User: The target is an XRE family transcriptional regulator from Catellatospora.

Target sequence: MPSRQMPHFAERYNRLVEAIRPGGVRQTDELVARAVEVSAQYIGMLRTGKRANPSHGLLRRIAAHFGVDVAYFLDPARAAAIDGELELLGALRDARVRRVAYRLTGLSPASLDLAAEVVERLRALEGLYDDQ

Starting nanobody, numbered sequentially along the chain: EVQLLESGGGLVQPGGSLRLSCAASGRTISNYDLAWFRQAPGKERELVSEISRDGGTYYADSVKGRFTISRDNSKNTLYLQMNSLKPEDTAVYYCNAELLTRGGVYEYWGQGTLVTVSS

Here is the predicted structure of the unmutated complex.
Amino acid sequence: MPSRQMPHFAERYNRLVEAIRPGGVRQTDELVARAVEVSAQYIGMLRTGKRANPSHGLLRRIAAHFGVDVAYFLDPARAAAIDGELELLGALRDARVRRVAYRLTGLSPASLDLAAEVVERLRALEGLYDDQ
Amino acid sequence: EVQLLESGGGLVQPGGSLRLSCAASGRTISNYDLAWFRQAPGKERELVSEISRDGGTYYADSVKGRFTISRDNSKNTLYLQMNSLKPEDTAVYYCNAELLTRGGVYEYWGQGTLVTVSS
Repeated sequence: MPSRQMPHFAERYNRLVEAIRPGGVRQTDELVARAVEVSAQYIGMLRTGKRANPSHGLLRRIAAHFGVDVAYFLDPARAAAIDGELELLGALRDARVRRVAYRLTGLSPASLDLAAEVVERLRALEGLYDDQ
Repeated sequence: EVQLLESGGGLVQPGGSLRLSCAASGRTISNYDLAWFRQAPGKERELVSEISRDGGTYYADSVKGRFTISRDNSKNTLYLQMNSLKPEDTAVYYCNAELLTRGGVYEYWGQGTLVTVSS
């Protein structure tokens, strides 16, 4: 009987796995399971959506492992804000993206606005959408 | 392996209070995440409150500020103090114990105790 269904858990969990690497390592089911003291099979079922009812105790341990607020799993508004941060973290794994980001530090607000405009034009030329 | 027995339900007037107990037997529940769920007629069972093995608590928005979950590991018992009761709190209340281990998941439910808030 599904009594505390979290239909978005698998989606949010997979975003954490893709964006955040505690210790610099890929977050396999086994590694996460060991960190949060459950079986790797159970983590796999949660990750694939075959189970959608993790306890709040488990949610807190997962959130702590990735260094995020447990509200990520519980509050849609907080989840949306944190998703934006996760997308940035994921993008920064590309060394070329990181290098551009480093070159932006120290620029004036006006220069940052101009740089953002140039980036948007490049994205449009490549057919990349950024409104979701 | 773990048997859970709820008690303390009954008929109460709006604004009143009840204290539910869930006595566990068979195993010590200190390592378990414990929870209260409720099911009103014609509705799905919903989580009311949870207390983790590390003492962290969670409350559904509908009961926050009115209900208090607690555990006494020496008595192997989970409690729910329900204050300022409303007709909407009428339901069968179930005790739940869950142990997540490296080797598997163990989950147990009580039979339920009826709480009726009469208006």

All structures and binding effects discussed here are predicted rather than measured.

The first trial is Val105Ser in the binder's CDR3, where valine rests against target Tyr42. Is it worth making?

Expert: Probably, yes. A gain in binding is predicted, so this becomes the template, the design that further substitutions build on. Serine keeps the Tyr42 contact, and binder Arg102 now touches target Ala33. A small polar group may suit this spot better.

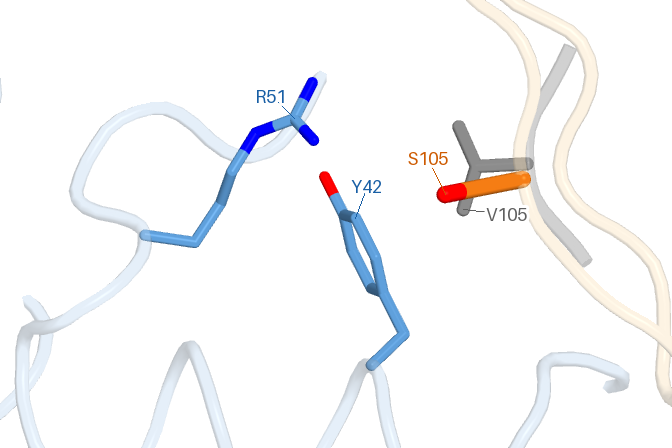
Val105Ser near target Tyr42 and Arg51, with the old side chain gray, the new one orange and target residues blue. Dashes in these pictures mark polar contacts in a single prediction; the text follows the consensus of the predictions, so the two can differ.

User: Binder Ser52 hydrogen-bonds to target Arg60, and Gly103 grazes target Ser39. Binder Arg102 forms a salt bridge with target Glu30, touches Ala33, Arg34 and Glu37, and bonds to the Val38 backbone. Do Ser52Leu, Arg102Lys and Gly103Asp together hold the target more firmly?

Expert: No, far less firmly, by prediction. No reliable bound arrangement emerges, and the loss cannot be assigned to any one substitution.

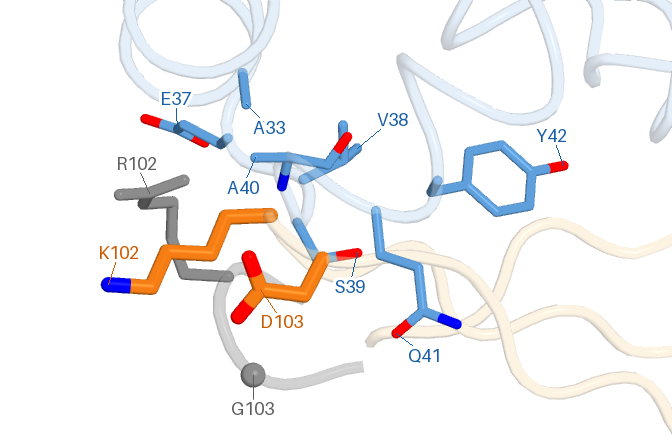
Arg102Lys and Gly103Asp overlaid on the template's pose, near target Glu37, Val38 and Ser39.

User: Binder Arg53, in CDR2, forms a salt bridge with target Glu37, close to the target's positive Arg61. Is the binder worse after Arg53Lys?

Expert: Yes, it is predicted to bind much worse, with no clear placement on the target. The charge is unchanged, so arginine's reach or hydrogen-bonding geometry may matter in this template.

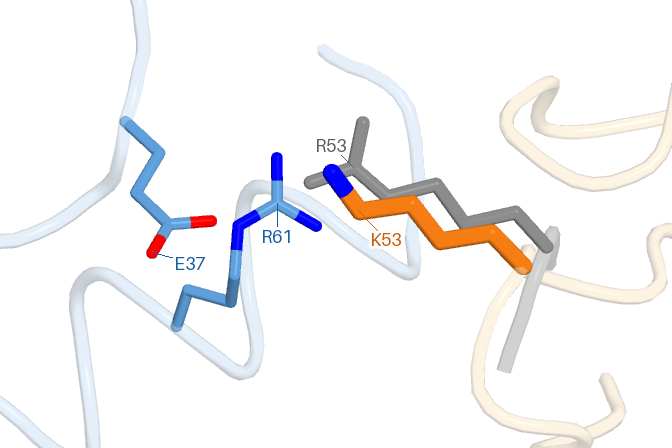
Arg53Lys near target Glu37 and Arg61.

User: I'm thinking about Gly104Asp, at a CDR3 glycine that only brushes target Ser39. Worth it?

Expert: Probably not; binding is predicted to fall steeply, and the complex becomes uncertain. So slight a contact does not explain that, though the loop may need glycine's flexibility.

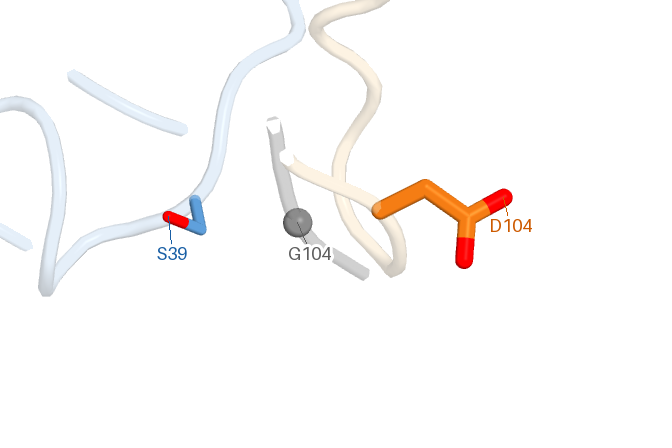
Gly104Asp beside target Ser39.

User: Does Arg102Lys alone, replacing the binder arginine that pairs with target Glu30, give a firmer hold?

Expert: No, a far weaker one is expected, without a dependable docking position. In this template, lysine probably cannot reproduce arginine's combination of salt bridge and backbone hydrogen bond.

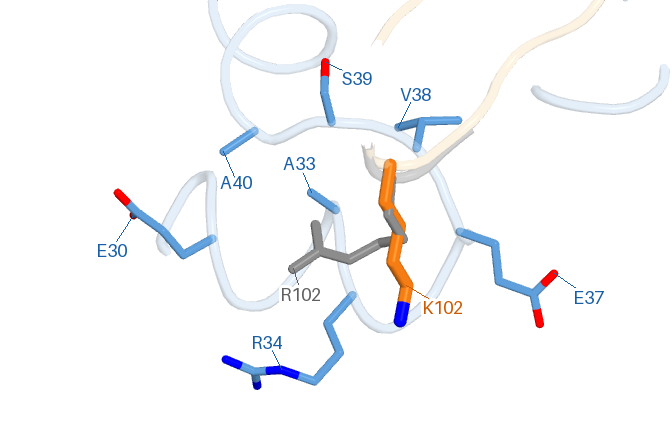
Arg102Lys near target Glu30, Arg34, Glu37 and Val38.

User: Binder Asp33 hydrogen-bonds to target Ser55, binder Glu50 bonds to the backbone of target His56 and Gly57, and binder Thr57 has no lasting contact. Is binding worse after Asp33His, Glu50Ser and Thr57Glu?

Expert: Yes, much worse in the prediction, which yields no convincing complex. Removing two hydrogen-bonding carboxylates is a plausible cause, but their effects are not separated.

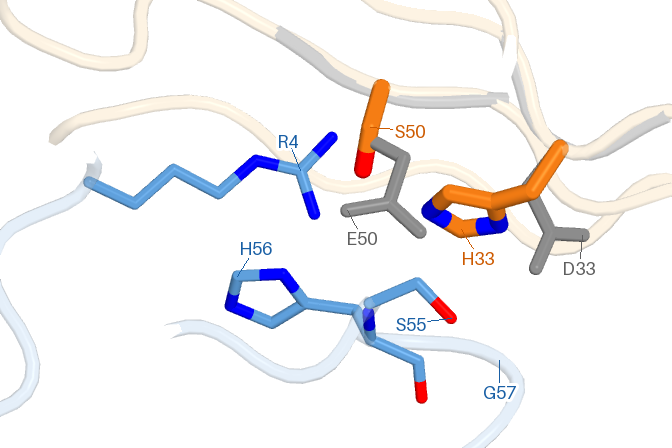
Glu50Ser and Asp33His overlaid on the template's pose, near target Ser55, His56 and Gly57.

User: Binder Ser52 bonds to target Arg60, Ser105 touches target Tyr42, and Glu107 forms a salt bridge with target Arg51. Is combining Ser52Leu, Ser105Val and Glu107Gln worthwhile?

Expert: Probably not; a large drop in binding is predicted, and the new contacts cannot be trusted. The combination undoes the earlier gain and removes two polar interactions, any of which could contribute.

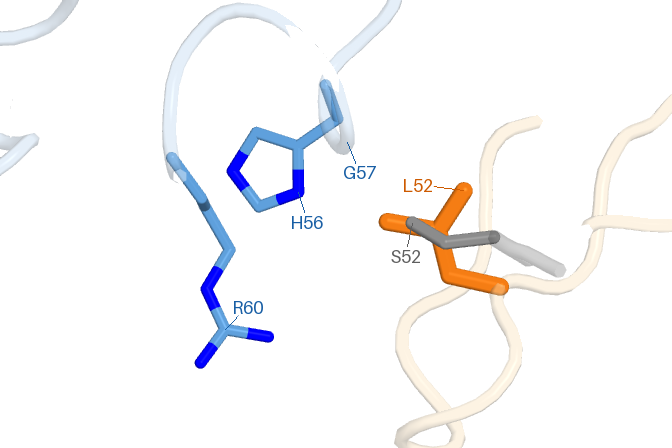
Ser52Leu near target His56, Gly57 and Arg60.

User: Binder Tyr58, in CDR2, lies against target His56. I'm curious whether Tyr58Arg leaves the target more firmly bound.

Expert: No, much less firmly, according to the prediction, and the binder finds no clear seat. A long, positively charged side chain may be poorly tolerated beside His56.

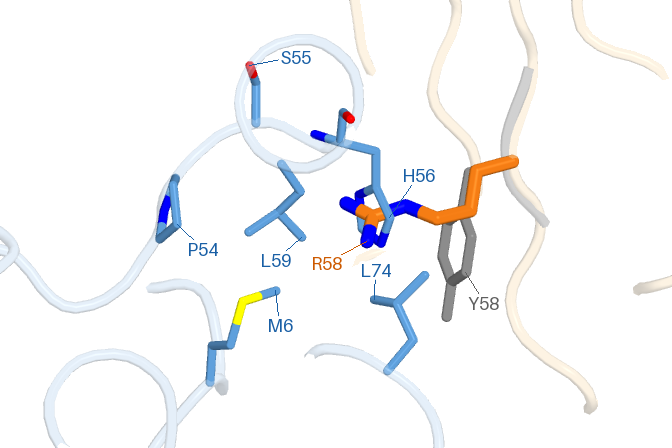
Tyr58Arg overlaid on the template's pose, near target Pro54, His56 and Leu59.

User: Binder Leu100, in CDR3, nestles among target Val38, Tyr42 and Leu58. Does Leu100Glu make a worse binder?

Expert: Yes, a far worse one is predicted, with no well-defined complex. In this template, a carboxylate probably gives up hydrophobic contact without finding enough polar partners to compensate.

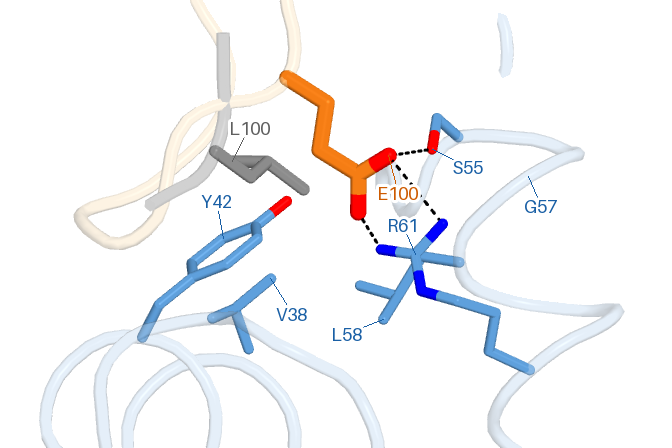
Leu100Glu among target Val38, Tyr42, Ser55 and Leu58.

User: What about Glu107Gln alone, at the binder's salt bridge to target Arg51? Worth it?

Expert: Probably not; predicted binding falls sharply, and the binder's placement becomes unreliable. Glutamine is similar in size but neutral, which suggests that the charge pairing matters.

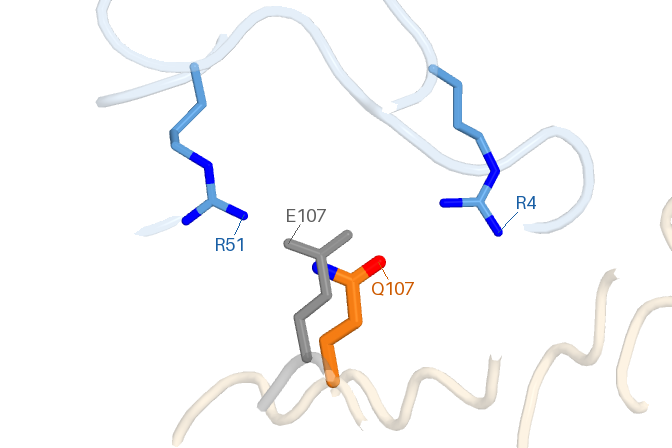
Glu107Gln near target Arg4 and Arg51.

User: Binder Glu98 also forms a salt bridge with target Arg51, while Leu100 sits in the target's hydrophobic patch and Arg102 pairs with target Glu30. Do Glu98Leu, Leu100Glu and Arg102Lys together bind more firmly than the template?

Expert: Yes, more firmly by prediction, and this becomes the template. The binder shifts, setting Leu98 against target Pro54 and Ser55. Glu100 hydrogen-bonds to target Tyr42 and to both the side chain and backbone of Ser55, while Lys102 touches target Glu37.

Binder Phe37 now meets target Asn53, and Ser105 bonds to target Arg51. The links from binder Asp33, Glu50 and Arg53 to target Ser55, Gly57 and Glu37, respectively, are lost.

Leu100Glu and Arg102Lys are each strongly unfavorable alone, so context matters. Perhaps removing the negative charge at 98 lets a carboxylate settle at 100.

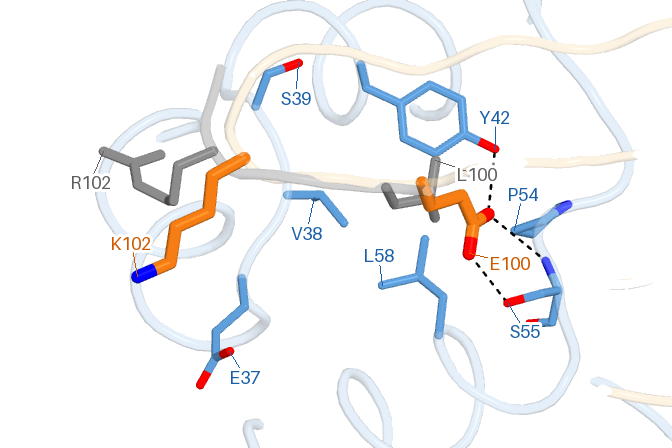
Leu100Glu and Arg102Lys near target Glu37, Tyr42 and Ser55.

User: Binder Gly104 still only skims target Ser39. Is this template worse after Gly104Asp?

Expert: Yes, it is expected to bind far worse, again with no settled position. The same result in both settings suggests that the loop needs glycine here or cannot accommodate aspartate.

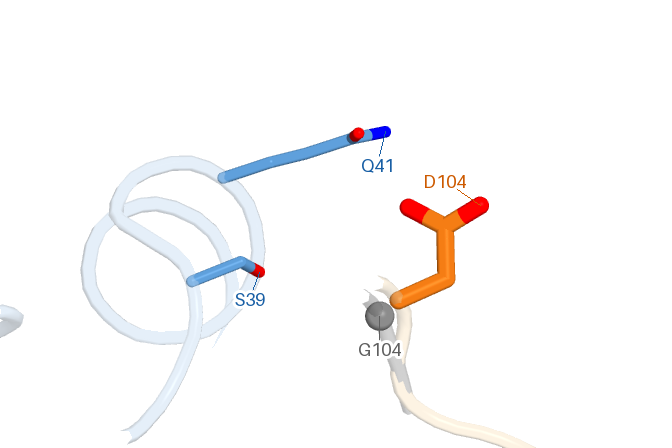
Gly104Asp near target Ser39 and Gln41.

User: Binder Leu98 fits against target Pro54 and Ser55. Is Leu98Phe worth making?

Expert: Probably not; a large loss of binding is predicted, and no credible complex forms. Both residues are hydrophobic, so the ring is probably too bulky or rigid for the space.

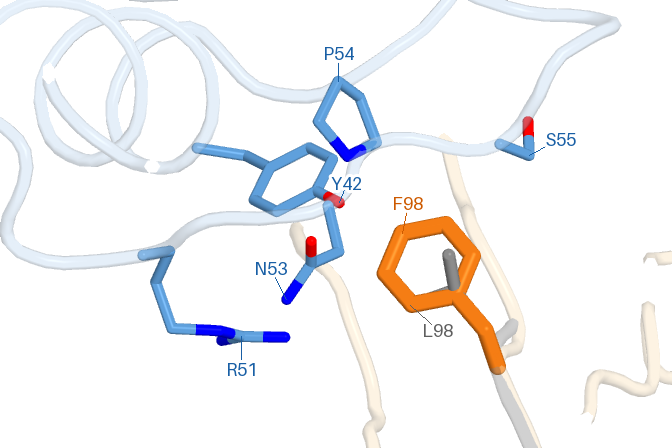
Leu98Phe overlaid on the template's pose, near target Asn53, Pro54 and Ser55.

User: Binder Ala35, in CDR1, makes no consistent target contact. Does Ala35Arg tighten the hold?

Expert: Yes, firmer binding is predicted, and Arg35 joins the template. It hydrogen-bonds to the backbone of target Asn53, apparently spanning a gap that alanine cannot.

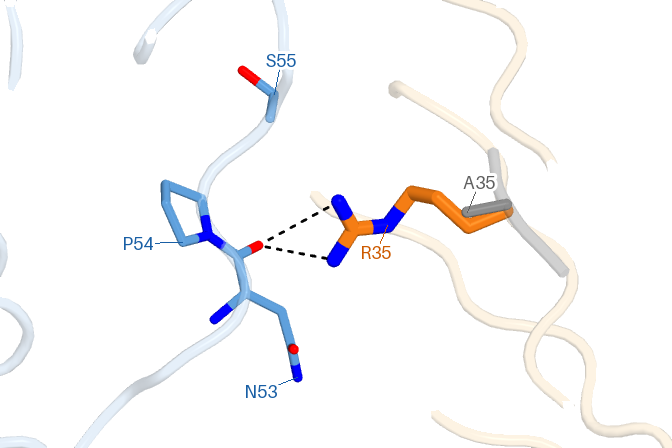
Ala35Arg near target Asn53, Pro54 and Ser55.

User: Binder Arg35 bonds to target Asn53, Glu100 bonds to target Tyr42 and Ser55, and Lys102 touches target Glu37. Is binding worse after the reversions Arg35Ala, Glu100Leu and Lys102Arg?

Expert: Yes, much worse, as modelled. The binder shifts, and Leu100 and Arg102 largely recover their old contacts, but Leu98 leaves target Pro54 and Ser55. The restored contacts seem not to repay that loss and the missing hydrogen bonds from positions 35 and 100.

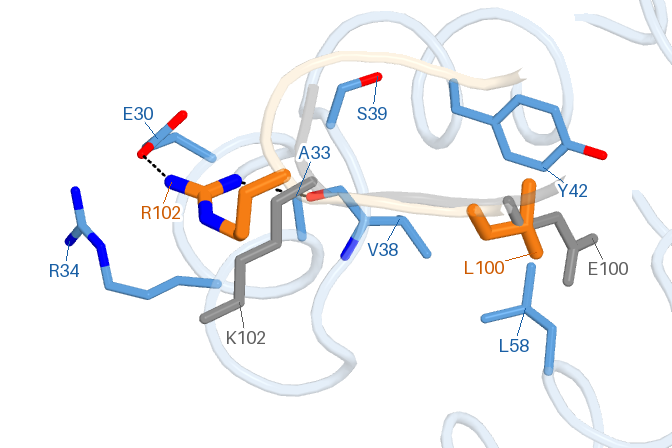
Glu100Leu and Lys102Arg near target Glu30, Val38, Tyr42 and Leu58.

User: I'm considering Glu100Thr, replacing the binder's link to target Tyr42 and Ser55. Worth it?

Expert: Probably not; binding is predicted to fall a long way. Threonine merely touches Tyr42, and binder Leu98 loses target Pro54. Although polar, threonine is probably too short to make glutamate's hydrogen bonds.

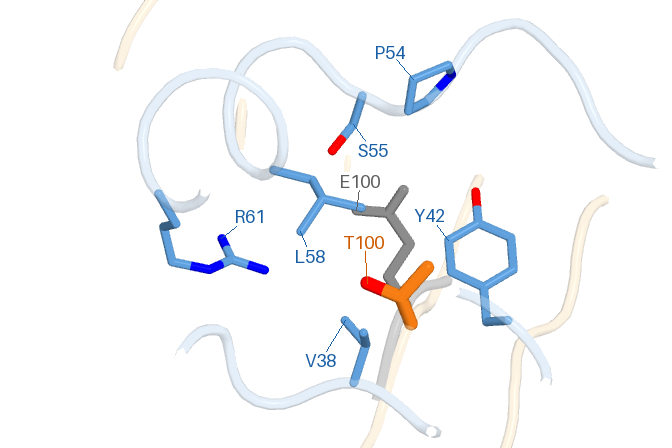
Glu100Thr near target Tyr42, Pro54 and Ser55.

User: Does Glu100Met, at that same hydrogen-bonding position, hold the target more firmly?

Expert: No, far less firmly in the prediction. Methionine contacts target Val38, Tyr42 and Leu58, as leucine does, while binder Leu98 loses its contacts. Length alone seems insufficient, which points to the carboxylate.

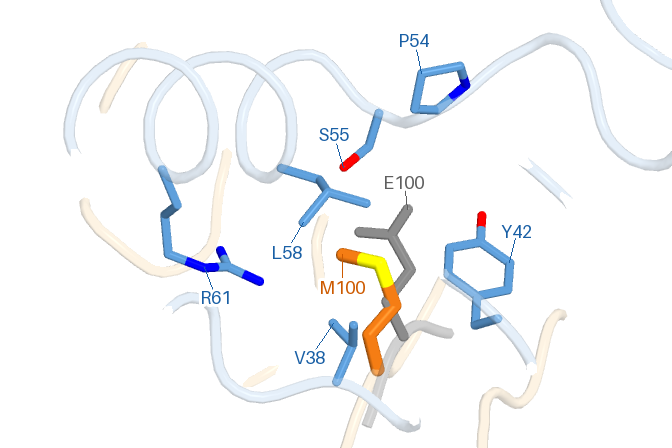
Glu100Met among target Val38, Tyr42 and Leu58.

User: Binder Tyr58 still leans on target His56. Is the binder worse after Tyr58Gly?

Expert: No, it is predicted to bind about the same, and the template keeps Tyr58. The ring contact disappears, as does binder Glu50's hydrogen bond to the His56 side chain, so both seem dispensable here. The Tyr58Arg loss may therefore reflect adding arginine, although that trial uses a different template.

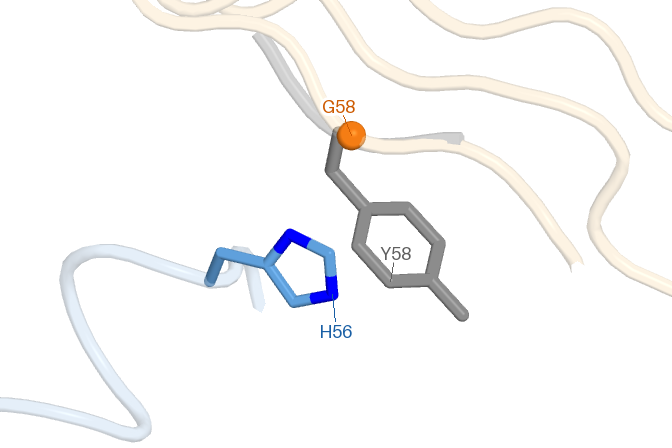
Tyr58Gly beside target His56.

User: Which design is best overall, and what does this target want from a binder?

Expert: The best carries Ala35Arg, Glu98Leu, Leu100Glu, Arg102Lys and Val105Ser. It is predicted to bind far better than the starting nanobody, with a confidently modelled interface.

Its sequence: EVQLLESGGGLVQPGGSLRLSCAASGRTISNYDLRWFRQAPGKERELVSEISRDGGTYYADSVKGRFTISRDNSKNTLYLQMNSLKPEDTAVYYCNALLETKGGSYEYWGQGTLVTVSS

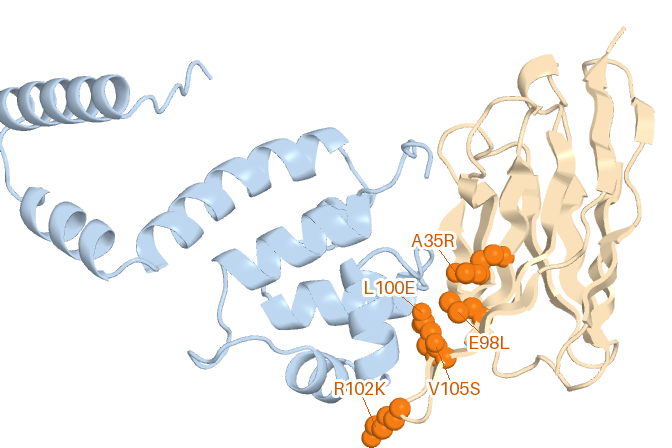
The whole final complex, with the target pale blue, the binder pale orange and side chains that differ from the start as orange spheres.

The predictions favor an interface centered on target Tyr42 and the stretch from Arg51 to His56. In the binder's CDR3, they favor glutamate at 100 to bond with target Tyr42 and Ser55, accompanied by leucine at 98 against target Pro54. Lys102 arrives with that pair, so its own contribution is unknown. Small, polar Ser105 and negatively charged Glu107 engage target Arg51, while Thr101 pairs backbone to backbone with target Ser39. Outside CDR3, a long hydrogen-bond donor at 35 reaches target Asn53, and binder Glu50 holds the backbone of target His56.

The predictions disfavor aspartate at binder position 104, phenylalanine at 98, and threonine or methionine in place of Glu100. In the earlier pose, they also disfavor neutralizing Glu107, lysine at 53, arginine at 58, and making either Leu100Glu or Arg102Lys alone.